# Recognizing an aromatic, charged surface on a Bacillales transposase protein

A surface that mixes greasy side chains with charged ones poses a double problem. A partner must cover the nonpolar parts while leaving each charge either paired or in water. Such a site was the target here, on a putative transposase helix-turn-helix domain-containing protein from Bacillales. All structures and binding outcomes described below came from computation, and none from experiment.

Target sequence: MLRGQKVFFRASKADLDRLYACNRESARVWNECLRLAKEHFLQHGCWITKNELQKQTKRKFHLHSQTIQAVCHKYLFARQAAHQAIQQGHPARYPYKKKKYFPTKWAKDGFKIYENGKMGLSMGIHHGKRKKPIVVYASHLPKGTIKEIECCWDQGLFWL

Starting binder, an 83-residue minibinder: GSSDDDEEDEEFLREIRRELLQLMRILDSGDDKNLDRVWNRLQRLRDRVTAFRRRNPGKGTEEVAMLLAIIYDFMEEVADRMQ

The binder met the target with two helices. Helix 1 lay across target E39, F41, L42, Q43 and G45. Helix 3 also reached target F41 and L42, along with K38, W47, H83 and the loop from R93 to K98. Each variant was built on the best design so far, the baseline, and compared with it.

## The lysine edge and the L42 patch

Carrying E77Q, the binder was predicted to attach about as firmly as the starting design. Binder E77, on helix 3, had formed a salt bridge with target K98, whereas the uncharged glutamine only grazed target K38. That ion pair appeared dispensable, and the baseline stood.

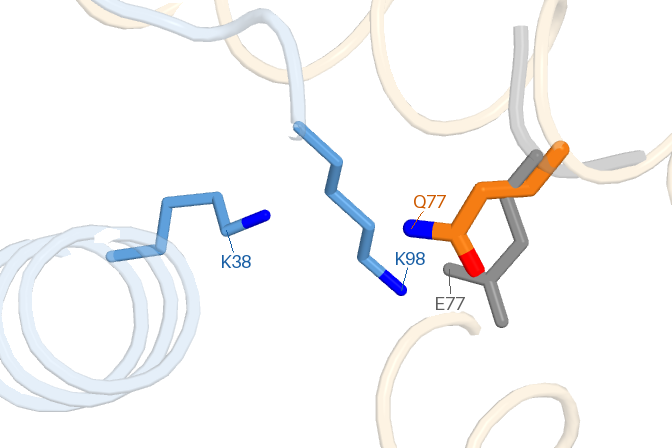
E77Q near target K38 and K98, with the old side chain in gray, the new one in orange and target residues in blue. Dashes in these pictures mark polar contacts in a single prediction; the text goes by what most predictions agree on, which may be fewer bonds.

R17P+L21R+E77D was a computed loss for binding and was dropped. On helix 1, R17 had rested against target F41, L42 and G45, but proline scarcely reached L42. L21 had lain on target L42 and Q43; arginine kept only L42, hydrogen-bonding to its backbone. D77 found no lasting partner. Binder M24 gained target L42, while binder E62 and E63 stopped packing against target W47 and F41, respectively. Proline can distort a helix, and arginine brought charge to a greasy patch, but no single replacement could be blamed.

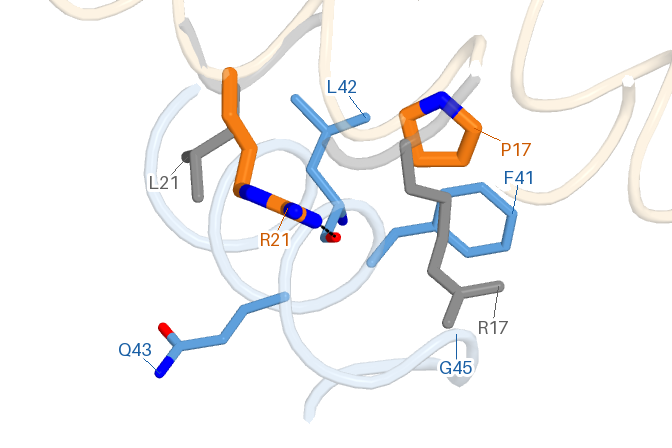
L21R and R17P beside target F41, L42, Q43 and G45.

## Helix 3 and the aromatic face

A69T appeared to help binding in the prediction and entered the baseline. On helix 3, alanine had hardly reached target Y94 and Y96, while threonine settled against both. Its small branched side chain probably filled spare room beside the rings. Binder R25 also gained a salt bridge with target E39.

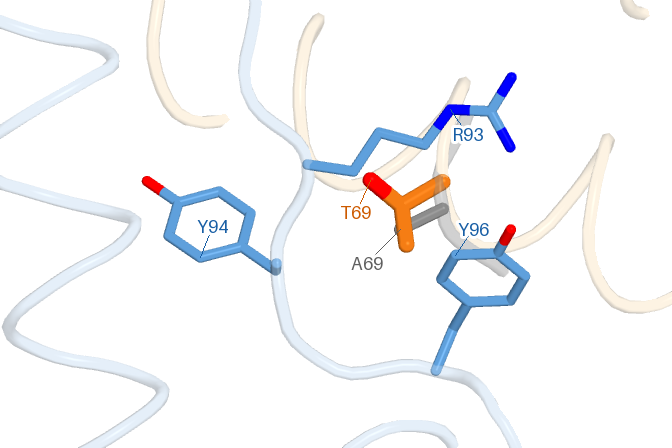
A69T with target R93, Y94 and Y96.

The binder with R17D+R25N+E63F was predicted to fall far short of the baseline and was discarded. Previously R17 had covered target F41, L42 and G45, R25 had paired with target E39, and E63 had leaned on target F41. The variant could not be placed reliably on the target, so its contacts offered no explanation and the replacements could not be judged separately.

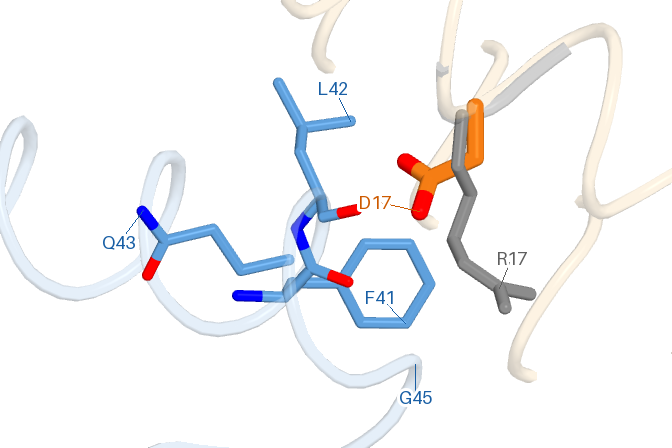
R17D, with the variant laid onto the earlier design's pose, near target F41, L42, Q43 and G45.

Carrying D73W, the binder was expected to attach much less firmly, and the aspartate stayed. Binder D73 had formed a salt bridge with target K38 and rested on Y96. Tryptophan lay against target L34, K38 and Y96 and hydrogen-bonded to the Y96 backbone. Binder M24 and F74 also closed on target K38, while binder R25 lost its salt bridge. The likely cost was a lysine hemmed in by nonpolar groups without its counter-charge, which the added contact did not repay.

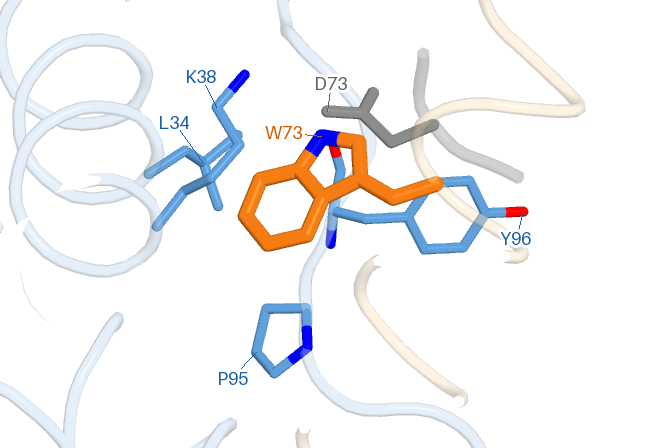
D73W among target L34, K38, P95 and Y96.

M66A was a predicted gain for binding and was carried forward. On helix 3, methionine had touched target K38, F41, W47 and Y94. Alanine gave up the lysine but kept the aromatic residues, and binder L67 lost contact with target F41. Less contact did not itself explain the gain. Possibly the methyl group fitted between the rings more easily than a long, flexible chain.

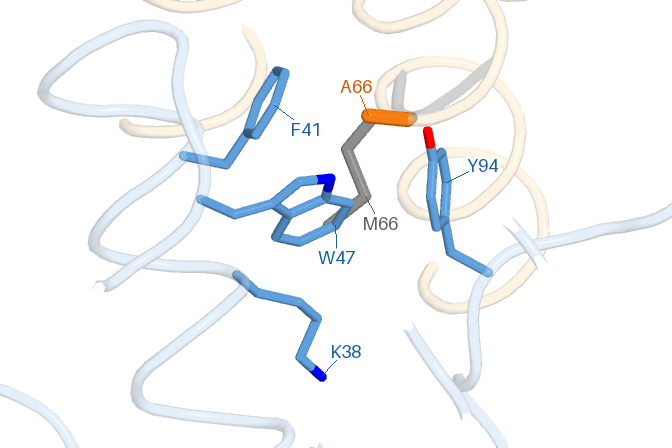
M66A with target K38, F41, W47 and Y94.

## Polar partners along helix 3

E62N+E63D+E76D looked neutral for predicted binding and was not retained. Binder E62 had simply rested on target H83. Asparagine hydrogen-bonded to the H83 backbone and side chain and to target Y94, and also touched I86. The shorter D63 drew back from target F41, D76 lost the glutamate's hydrogen bond to target Y96, and binder L67 regained target F41. These changes may have cancelled, or each may have mattered little.

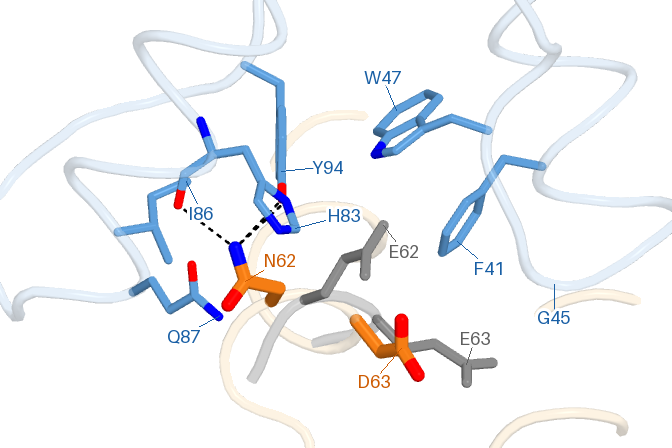
E62N and E63D with target F41, G45, W47, H83, I86, Q87 and Y94.

The binder with D73V greatly underperformed the baseline in the model and was set aside. Valine touched target K38 and Y96 but could not replace the salt bridge to the lysine. Binder I70 and F74 gained packing on target F41 and K38, respectively, and binder E76 lost its hydrogen bond to target Y96. Since a small and a large uncharged side chain had both fared badly, the missing carboxylate was a likelier cause than size.

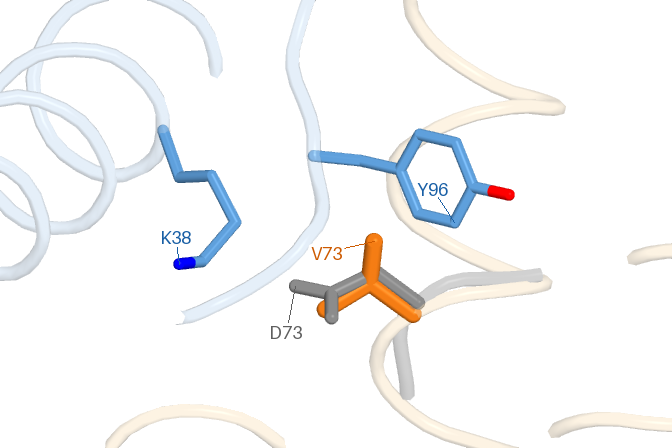
D73V beside target K38 and Y96.

Carrying E62N alone, the binder was predicted to hold about as firmly as the baseline, which remained unchanged. Asparagine again hydrogen-bonded to target H83 and Y94, and extended the glutamate's packing on H83 to I86 and Q87. Binder L67 regained target F41, while binder E76 lost its bond to target Y96. New hydrogen bonds often just replace bonds to water, which may explain the level result.

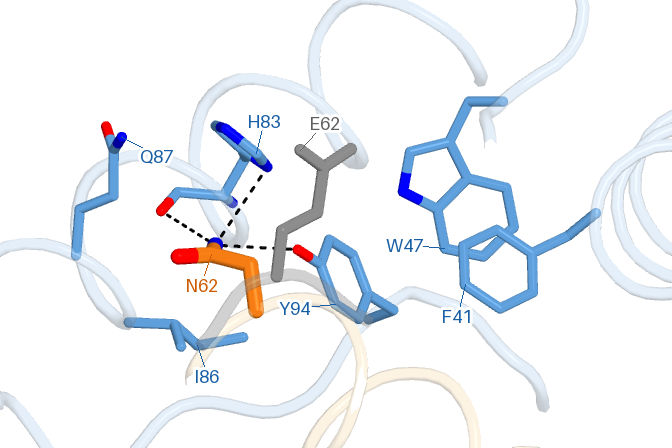
E62N with target F41, W47, H83, I86, Q87 and Y94.

## The binder's tip and the flanks of the site

G1S was computed to be binding-neutral and was left out. Neither glycine nor serine made lasting target contact from the binder's N-terminal loop.

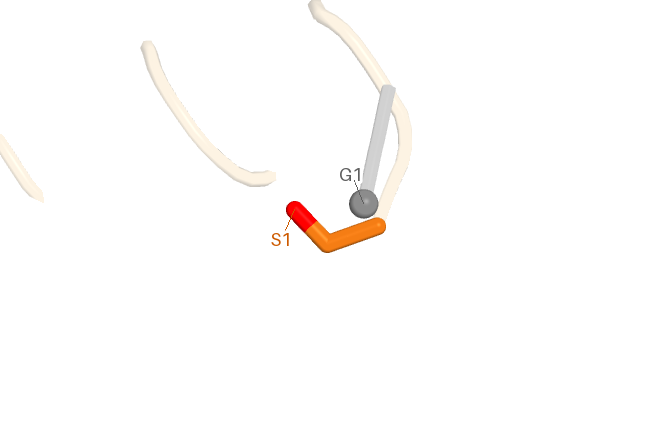
G1S, with no target residue close enough to be drawn.

T61V seemed to make little difference to predicted binding and was not kept. Threonine and valine, similar in shape, each only brushed target I86 from helix 3. Exchanging a hydroxyl for a methyl probably buried little new surface.

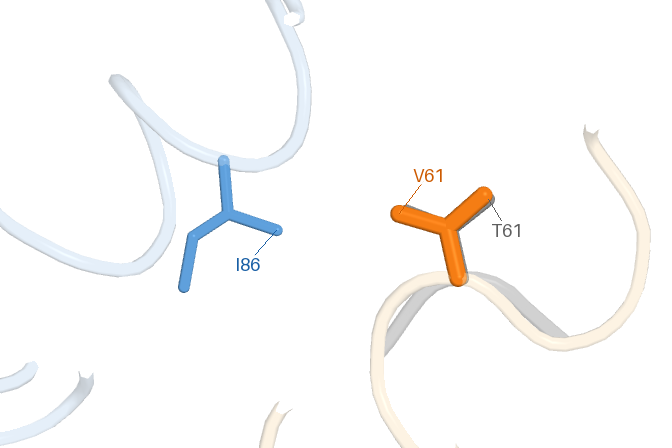
T61V near target I86.

The binder with R25H roughly matched the baseline in the prediction, so arginine remained. Histidine gave up the salt bridge from helix 1 to target E39 and only skimmed that residue, while binder I70 gained target F41. This ion pair, too, appeared optional.

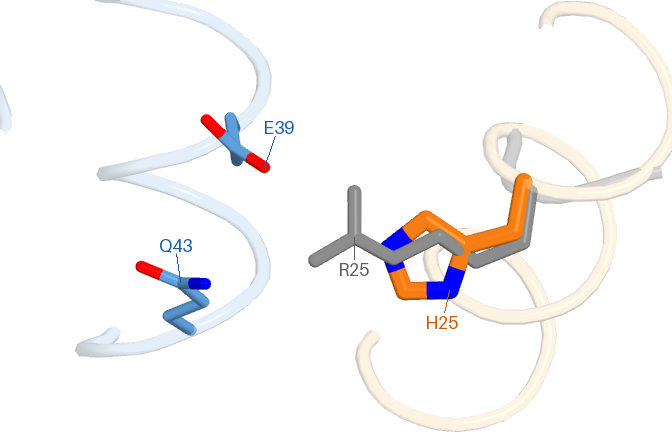
R25H near target E39 and Q43.

Carrying R17M, the binder was expected to attach with about equal firmness, and the baseline held. Methionine lay on target F41, L42 and G45 just as arginine had. This suggested that the position worked through its long aliphatic stretch rather than its charge.

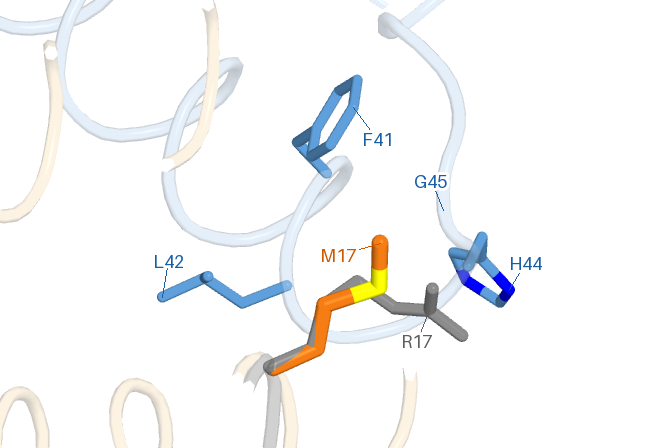
R17M with target F41, L42, H44 and G45.

E63D was neutral for modelled binding and was not adopted. Glutamate had leaned on target F41, whereas aspartate made only glancing contact with F41 and G45. Binder E62 gained hydrogen bonds to target H83 and Q87, and binder L67 regained target F41, but binder E76 lost its bond to target Y96. The longer reach at position 63 seemed unnecessary.

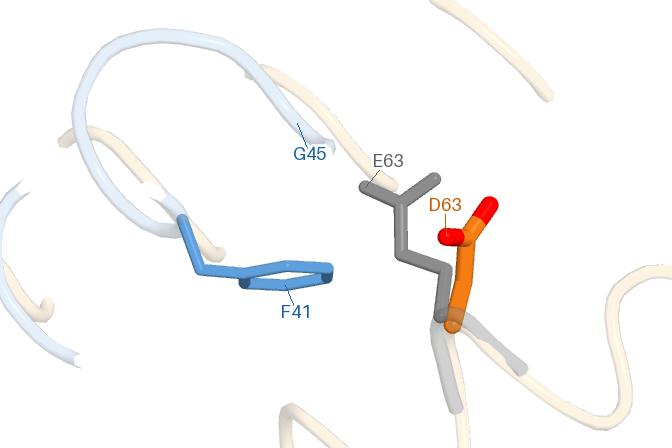
E63D beside target F41 and G45.

## The charged rim

M24H appeared to leave predicted binding about level and was not carried forward. On helix 1, methionine had rested on target E39; histidine hydrogen-bonded to it and also touched L42. Binder R17 gained hydrogen bonds to the backbone of target L42 and Q43. However, binder D28 came close to the like-charged target E39, and that repulsion may have offset the new bonds.

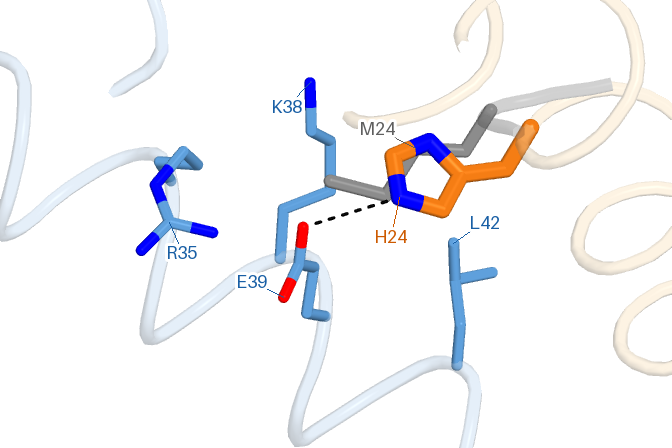
M24H with target R35, K38, E39 and L42.

The binder with D28E+E62N+Y72D was predicted to outbind the baseline and replaced it. On helix 1, D28 had lacked a lasting partner, but the longer glutamate formed a salt bridge with target R35. On helix 3, Y72 had rested on target R93, and aspartate turned that contact into a salt bridge. N62 added its hydrogen bonds to target H83 and Y94, and binder L67 returned to target F41. Because E62N alone had been neutral, the arginine pairings were plausible contributors, although neither was tested separately.

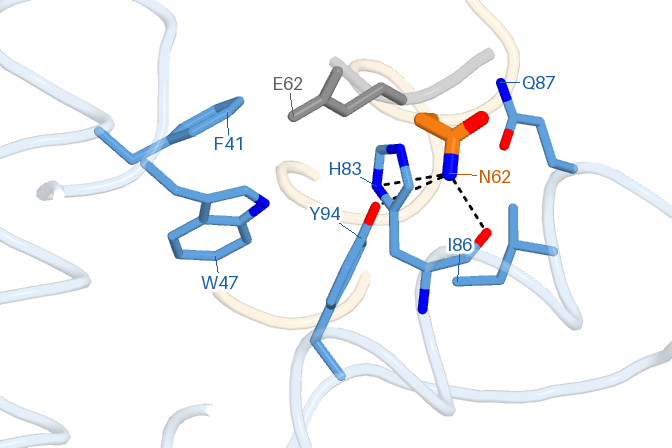
E62N with target F41, W47, H83, I86, Q87 and Y94.

## The assembled interface

The best design combined D28E+E62N+M66A+A69T+Y72D. Its predicted binding was far better than that of the start, and its interface was modelled with confidence.

Final binder: GSSDDDEEDEEFLREIRRELLQLMRILESGDDKNLDRVWNRLQRLRDRVTAFRRRNPGKGTNEVAALLTIIDDFMEEVADRMQ

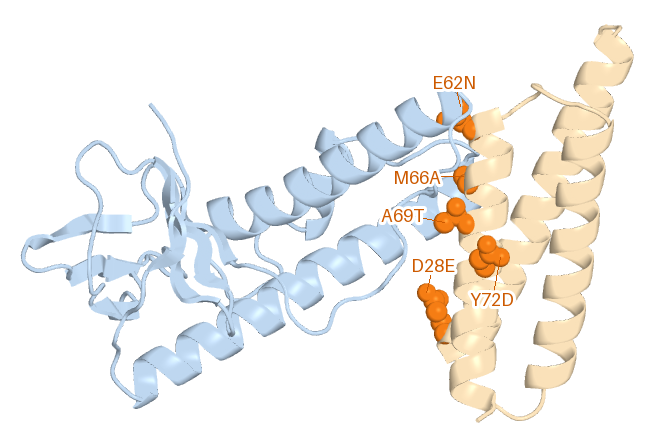
The whole final complex, with the target in pale blue, the binder in pale orange and side chains that differ from the start as orange spheres.

The predictions favored a closely fitted nonpolar center with acidic partners for the target's nearby basic residues. The clearest preference was for aspartate at binder position 73, opposite target K38. Small side chains suited the aromatic face: alanine at binder 66 against target F41, W47 and Y94, and threonine at binder 69 against target Y94 and Y96. Binder L20, L21, I70 and F74 covered target L42, though none was varied alone, and binder position 17 accepted either arginine or methionine.

At the rim, binder E28 and D72, facing target R35 and R93, were favored as a set with N62 beside target H83. Binder positions 1, 24, 25, 61, 63 and 77 tolerated the single replacements tried. The predictions argued against nonpolar residues at binder position 73 and, less specifically, against the combinations that put proline or aspartate at position 17. Extra contact alone was no guarantee of stronger predicted binding.